The target is a TerB family tellurite resistance protein from Bacteroides.

Target sequence: MEIRNLSQEEEQKLCRLRDMIVLALSGDGILSAEEELCIKTVMTMKSIKLDYVELVLSDPFAIKDSYPTTHKEKLEYLADIVQLMMSDNKCPIKEIKYCEAISDKLGLSRDDLSTCVEAWSFDYPKAADDYVANGGIIVR

Starting nanobody, numbered sequentially along the chain: QVQLVESGGGLVRTGGSLRLSCAASGSSDSIFLAKWYRQAPGLQREWIATITYSGRTNYASSVEGRFTGSRENEETVYLYLNNLEPEDTAVYYCEVRLYRSSGRYWGQGTQVTVSS

Structure prediction before any mutation:
């Protein structure tokens, strides 16, 4: 599978998968069962080809940024990435910084990021506690 | 301008059911996150349910198993109140965060009264 000559839709799929895999590995370098399930679920829902996993793992820097254009899609994109960050009920500072970088690329605010964490805080209460301990603000 | 309206409250006997709704209107914006609260006279406001952009729900232990939240569409959420008890008597409020509008919006509340 070649990266060039992909449609914009396929480029966005690669971008999303890259962001998820890099985030999942950025904490302790180990893909937890919860993170793996979250990534596989998104791959199924978004019809992301299994071959794209090898492309991301071989060279994540070769995958260009290709983000949604509407604010609704951007916020949902970030909220799904935040779910992955929180999915093992942890929220380490390195993953928070990665989510902040994605938020910046999307043109979203820190309030938008905090709202995404709030949306998942009842599912992952220990991760929400970590986020606050690392200086985040949420209403729970 | 955004208007948030709760409805569906009323008087019901113990064991009865009601459906509350929370609708955002007057804009092209959509609900990203909805929370249901209730407040009985003389008591502090109590969080009872959250409904997210994806339809995921969470509940306070006091109502779990009896209350069910859902999304009708991008502008409306529901709270189904089942097996009601007198202790559920309160004004029920919806708080929402919209996708594009900053801040949080509250409705005026809807009264639920459960008689023995």
């Amino acid at each position: 599978m070649e990266i060039r000559n992909l449609s914009q839709e396929e480029e966005q799929k690669l971008c999303r998968l890259r962001d998820m895999i890099v985030l999942a590995l950025s904490g302790d370098g180990i893909l937890s069962a919860e993170e793996e399930l979250c990534i596989k679920t998104v791959m199924t829902m978004k019809s992301i080809k299994l071959d794209y996993v090898e492309l991301v793992l071989s060279d994540p820097f070769a995958i260009k940024d290709s983000y949604p254009t509407t604010h609704k899609e951007k916020l949902e994109y970030l909220a799904d990435i935040v779910q992955l960050m929180m999915s093992d009920n942890k929220c380490p500072i390195k993953e928070i910084k990665y989510c902040e970088a994605i938020s910046d690329k999307l043109g979203l605010s820190r309030d938008d990021l905090s709202t995404c964490v709030e949306a998942w805080s009842f599912d992952y209460p220990k991760a929400a506690d970590d986020y606050v301990a690392n200086g985040g603000i949420i209403v729970r | 301008q955004v208007q948030l309206v709760e409805s569906g409250g009323g008087l019901v006997r113990t064991g009865g059911s009601l459906r509350l709704s929370c609708a955002a209107s007057g804009s092209s914006d959509s609900i990203f996150l909805a929370k249901w609260y209730r407040q009985a006279p003389g008591l502090q406001r109590e969080w009872i349910a959250t409904i997210t952009y994806s339809g995921r729900t969470n509940y306070a232990s006091s109502v779990e198993g009896r209350f069910t939240g859902s999304r009708e569409n991008e502008e409306t959420v529901y709270l189904y109140l089942n097996n009601l008890e007198p202790e559920d008597t309160a004004v029920y409020y919806c708080e929402v965060r919209l996708y594009r509008s900053s801040g949080r919006y509250w409705g005026q509340g809807t009264q639920v009264t459960v008689s023995s």

All structures and binding effects here are computed rather than measured, and may be mistaken.

## Tyr99 to Phe

Problem: In the binder's CDR3, Tyr99 rests against target Lys72, Leu75 and Glu76 and hydrogen-bonds to Glu76. Is the binder predicted to be worse with Phe here?

Solution: Yes, far worse. Phe keeps the packing but loses that hydrogen bond, suggesting that the hydroxyl matters.

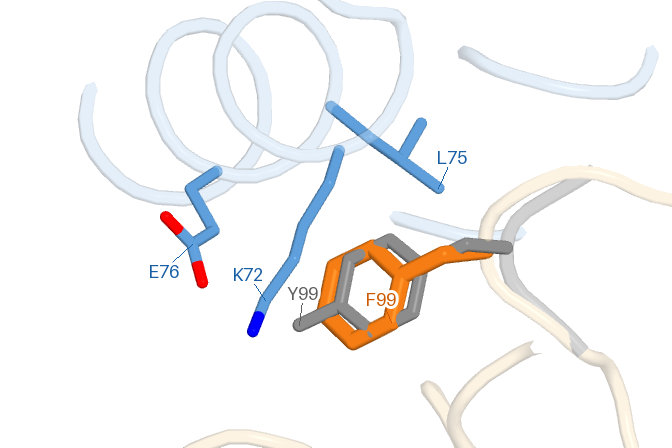
Tyr99 to Phe, with the old side chain gray, the new one orange, and target Lys72, Leu75 and Glu76 blue. The close-ups each come from a single predicted structure, whose polar contacts are dashed; only those that persist from model to model count as bonds in the text.

## Asn58 to Arg

Problem: In CDR2, Asn58 touches target Phe122 and hydrogen-bonds to Asp123. Might the Arg variant be expected to bind more poorly?

Solution: Yes, poorer binding is expected. Arg reaches target Trp120 and forms a salt bridge with Asp123, but leaves Phe122, and contacts elsewhere disappear. Its length may unsettle the fit.

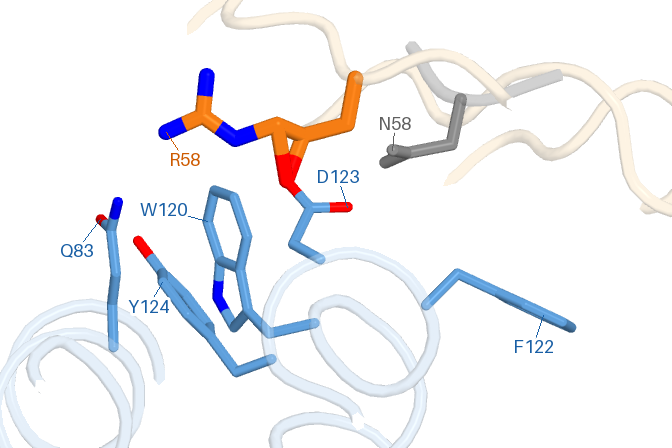
Asn58 to Arg, with target Trp120, Phe122 and Asp123.

## Arg104 to Tyr

Problem: Arg104 in CDR3 only grazes target Val139. If we introduce Tyr, does predicted binding go down?

Solution: No, it holds about steady, and Arg stays. Tyr touches and hydrogen-bonds to target Glu118, while binder Lys35 loses its bond to the target's Val139 backbone. These changes may cancel.

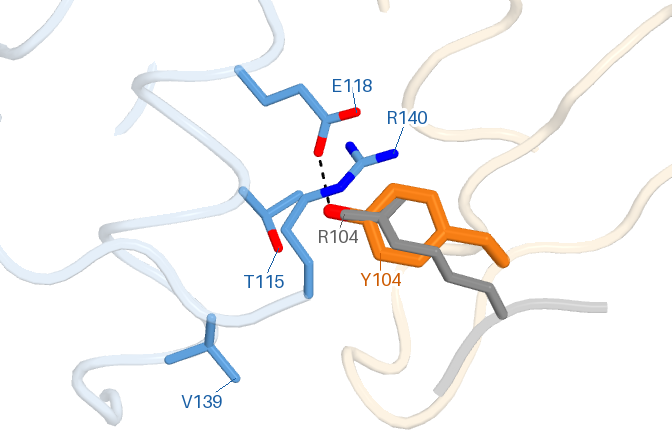
Arg104 to Tyr, with target Glu118 and Val139.

## Asn58 to Glu

Problem: Could replacing binder Asn58, a hydrogen-bond partner of target Asp123, with Glu weaken the interaction?

Solution: Yes, it is predicted to weaken it greatly. Glu still touches target Phe122, but replaces the hydrogen bond with a negative charge near Asp123, which probably repels it.

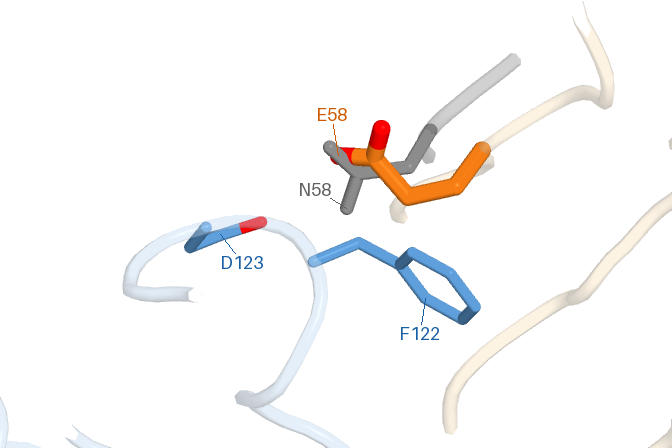
Asn58 to Glu, with target Phe122 and Asp123.

## Tyr99 to Arg

Problem: Imagine changing only binder Tyr99, which lies against target Lys72, Leu75 and Glu76, to Arg. How would affinity compare?

Solution: Predicted affinity is much lower. Arg forms a salt bridge with Glu76, but lost Leu75 packing and a like charge beside Lys72 likely outweigh it.

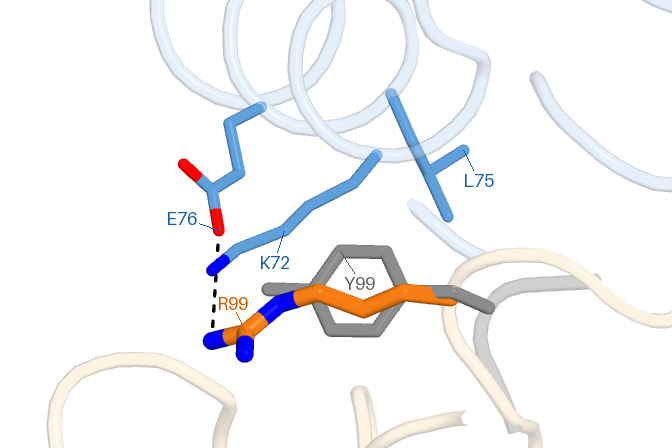
Tyr99 to Arg, with target Lys72, Leu75 and Glu76.

## Leu33 to Lys

Problem: Leu33 in CDR1 sits against target Glu118 and Ala119. What is the predicted effect of Lys on binding?

Solution: Strongly negative. The binder cannot be placed reliably, so its contacts are unknown. A charge may be poorly tolerated beside nonpolar Ala119.

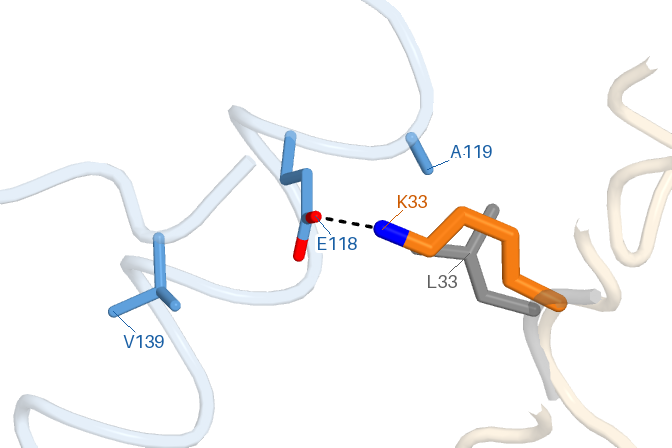
Leu33 to Lys, with target Glu118, Ala119 and Val139.

## Arg56 to Gln

Problem: Arg56 in CDR2 forms a salt bridge with target Asp123. Is the Gln variant a worse binder than the best design so far?

Solution: Yes, it is predicted to bind worse. Gln hydrogen-bonds to target Gln83 instead, the binder shifts, and its Lys35 loses a salt bridge to target Glu118. The lost charge pairs may explain the decline.

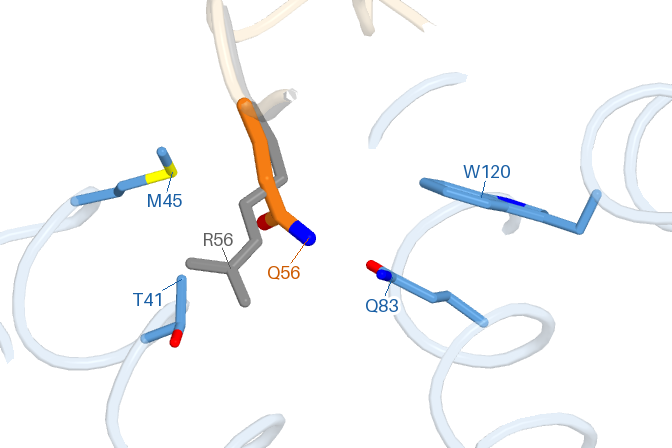
Arg56 to Gln, with the old binder overlaid on the new pose, near target Gln83 and Trp120.

## Phe32 to Met

Problem: Phe32 in CDR1 nestles against target Leu75, Ala79 and Thr115. Might the Met variant bind more poorly?

Solution: Yes, much poorer binding is expected. No dependable arrangement of the complex emerges, so contacts cannot explain this. The largely nonpolar patch may need a broad, rigid ring.

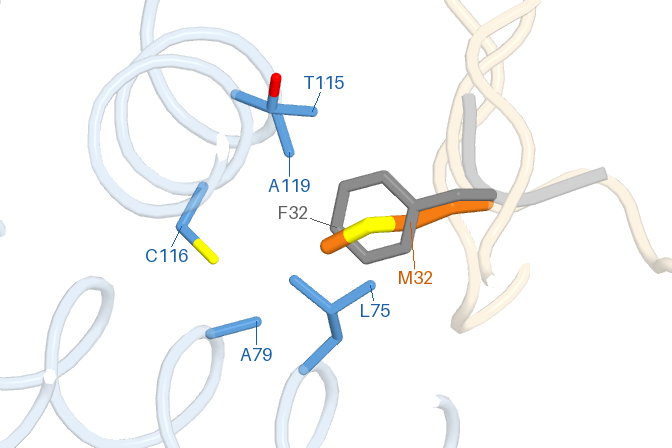
Phe32 to Met, with target Leu75, Ala79 and Thr115.

## Ser54 to Asp

Problem: Ser54 in CDR2 has no consistent contact with the target. If we introduce Asp, does predicted binding go down?

Solution: No, it goes up, and this variant becomes the best design so far. Asp touches target Met45, and the binder repositions. Its Phe32 trades target Thr115 for Glu76, and its Lys35 trades the Glu118 salt bridge for a hydrogen bond to the target's Ala119 backbone. The gain may come from this overall reseating.

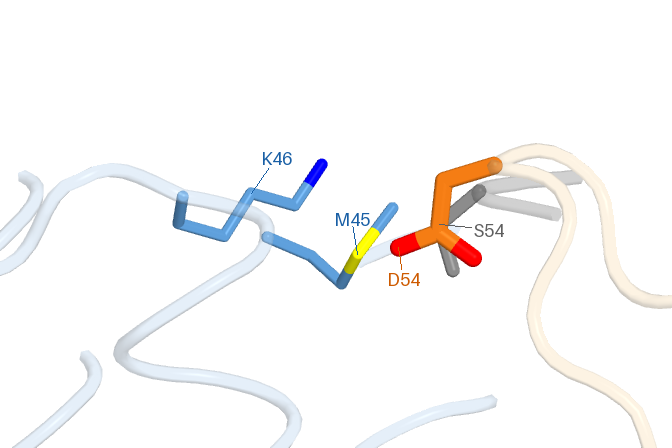
Ser54 to Asp, with the old binder overlaid on the new pose, near target Met45 and Lys46.

## Leu33 to Ile

Problem: Binder Leu33 now leans on target Trp120. Could Ile weaken the interaction?

Solution: Unlikely; it is predicted to strengthen it, and the mutation is kept. Ile only brushes target Ala119, and binder Lys35 loses its packing there, so the contacts do not explain the gain.

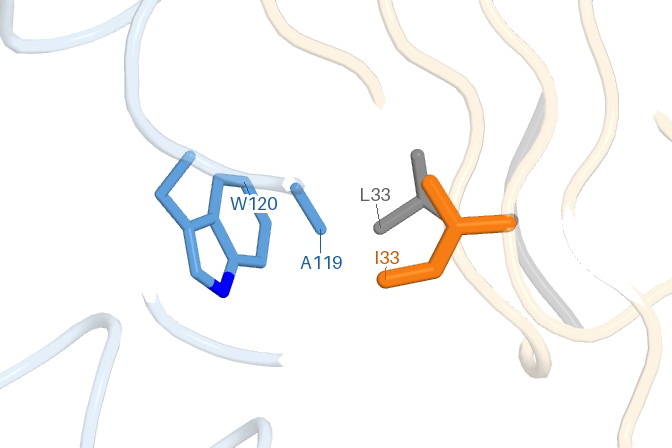
Leu33 to Ile, with target Ala119 and Trp120.

## Arg97 to Phe

Problem: Arg97 in CDR3 lies against target Glu118 and Ala119, forming a salt bridge with Glu118. Imagine the best design so far with Phe here. How would affinity compare?

Solution: Predicted affinity is higher, and Phe is carried forward. The ring covers target Thr115, Glu118 and Ala119. Packing along this helix seems worth more than the salt bridge, perhaps because burying a charge carries a cost.

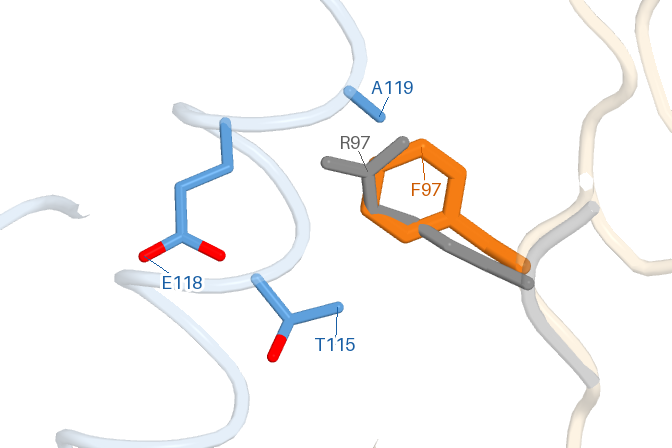
Arg97 to Phe, with target Thr115, Glu118 and Ala119.

## Tyr99 to Phe, revisited

Problem: Binder Tyr99 now touches target Lys72 and Glu76, still hydrogen-bonding to the latter. What is the predicted effect of Phe in this setting?

Solution: Negative. Phe adds contact with target Leu75 but loses the hydrogen bond, and binder Phe32 parts from target Glu76. Again the hydroxyl appears useful.

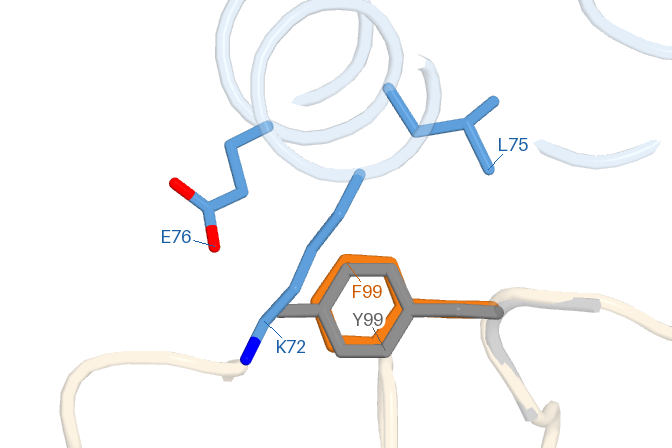
Tyr99 to Phe, with target Lys72, Leu75 and Glu76.

## Phe97 to Ser

Problem: Binder Phe97 spans target Thr115, Glu118 and Ala119. Is the Ser variant a worse binder than the best design so far?

Solution: Yes, it is predicted to bind worse. Ser scarcely reaches Thr115, and binder Lys35 loses a salt bridge it now makes with target Asp123. Ser is probably too small to cover this surface.

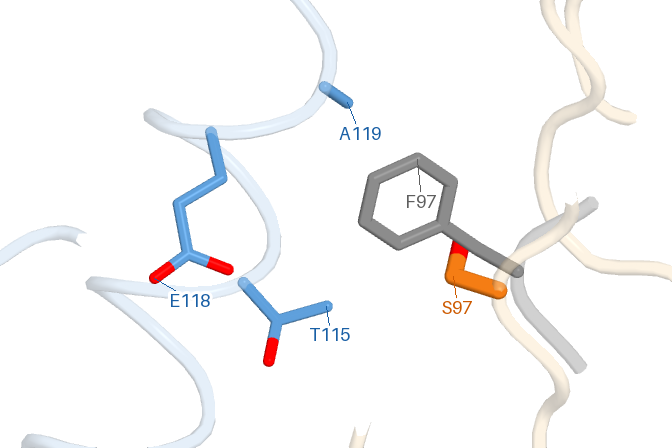
Phe97 to Ser, with target Thr115, Glu118 and Ala119.

## Tyr53 to Asp

Problem: Tyr53 in CDR2 fits against target Lys46, Glu76 and Asp80, hydrogen-bonding to Lys46 and Asp80. Might the Asp variant bind more poorly?

Solution: Yes, far poorer binding is expected. Both bonds vanish, and Asp sits against the like charge of target Glu76, which loses contact with binder Phe32 and Tyr99. Repulsion probably compounds the loss of the ring.

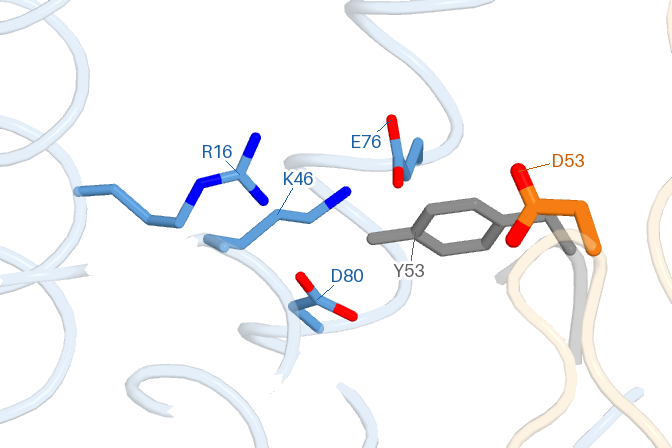
Tyr53 to Asp, with target Lys46, Glu76 and Asp80.

## Lys35 to Asn

Problem: Lys35 in CDR1 hydrogen-bonds to the target's Ala119 backbone and pairs with Asp123. If we introduce Asn, does predicted binding go down?

Solution: Yes, it drops sharply. Asn makes no lasting contact, the binder shifts, and its Trp47 leaves target Asp123. Lysine's reach and charge both plausibly matter.

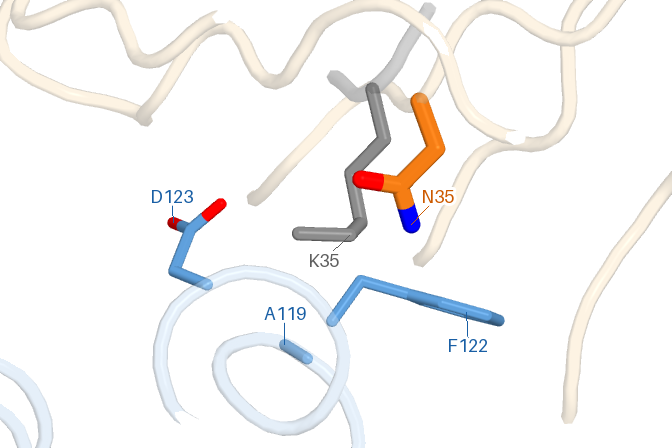
Lys35 to Asn, with target Ala119, Phe122 and Asp123.

## Phe32 to Val

Problem: Binder Phe32 now contacts target Leu75, Glu76, Ala79 and Cys116. Could Val weaken the interaction?

Solution: Yes, severe weakening is predicted. Val only skims Ala79. Together with the Met variant, this suggests that a nonpolar side chain also needs the ring's size and shape.

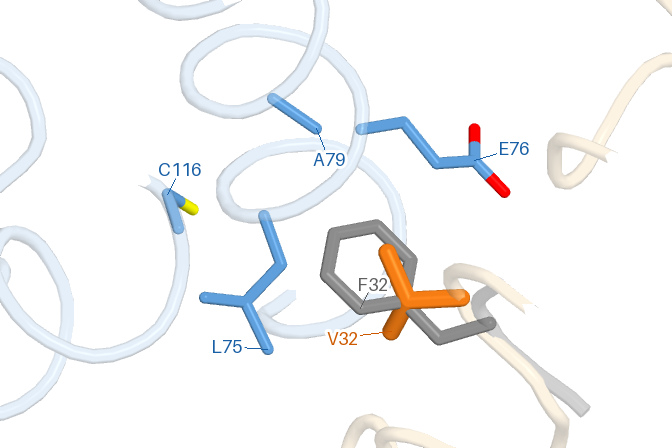
Phe32 to Val, with target Leu75, Glu76, Ala79 and Cys116.

## What the predictions favor

The best design overall combines Ser54 to Asp, Leu33 to Ile and Arg97 to Phe. It is predicted to bind far better than the starting nanobody, with a confidently modelled interface.

Final sequence: QVQLVESGGGLVRTGGSLRLSCAASGSSDSIFIAKWYRQAPGLQREWIATITYDGRTNYASSVEGRFTGSRENEETVYLYLNNLEPEDTAVYYCEVFLYRSSGRYWGQGTQVTVSS

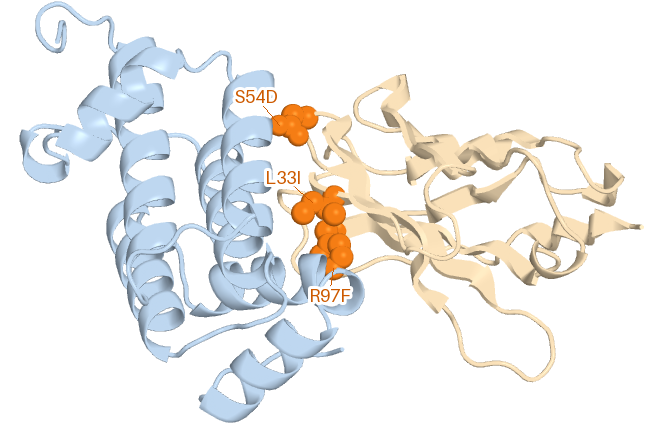
The final complex, with the target pale blue, the binder pale orange and the mutated side chains as orange spheres.

The predictions favor aromatic binder residues against the target's helices: Phe at 32 and 97 for packing, and Tyr at 53 and 99, where hydroxyls can bond to target Lys46, Asp80 and Glu76. Around target Asp123, they favor a long, positive Lys at binder position 35 and a compact, neutral Asn at 58. Binder Arg56, which ends up paired with target Asp80, is preferred to Gln. Asp at 54 and Ile at 33 also help, for less certain reasons.

They disfavor acidic side chains facing target Glu76 or Asp123, Lys at binder position 33, and removal of these aromatic rings. They also caution against gaining a salt bridge at the expense of an existing fit, as with Arg at binder position 58 or 99.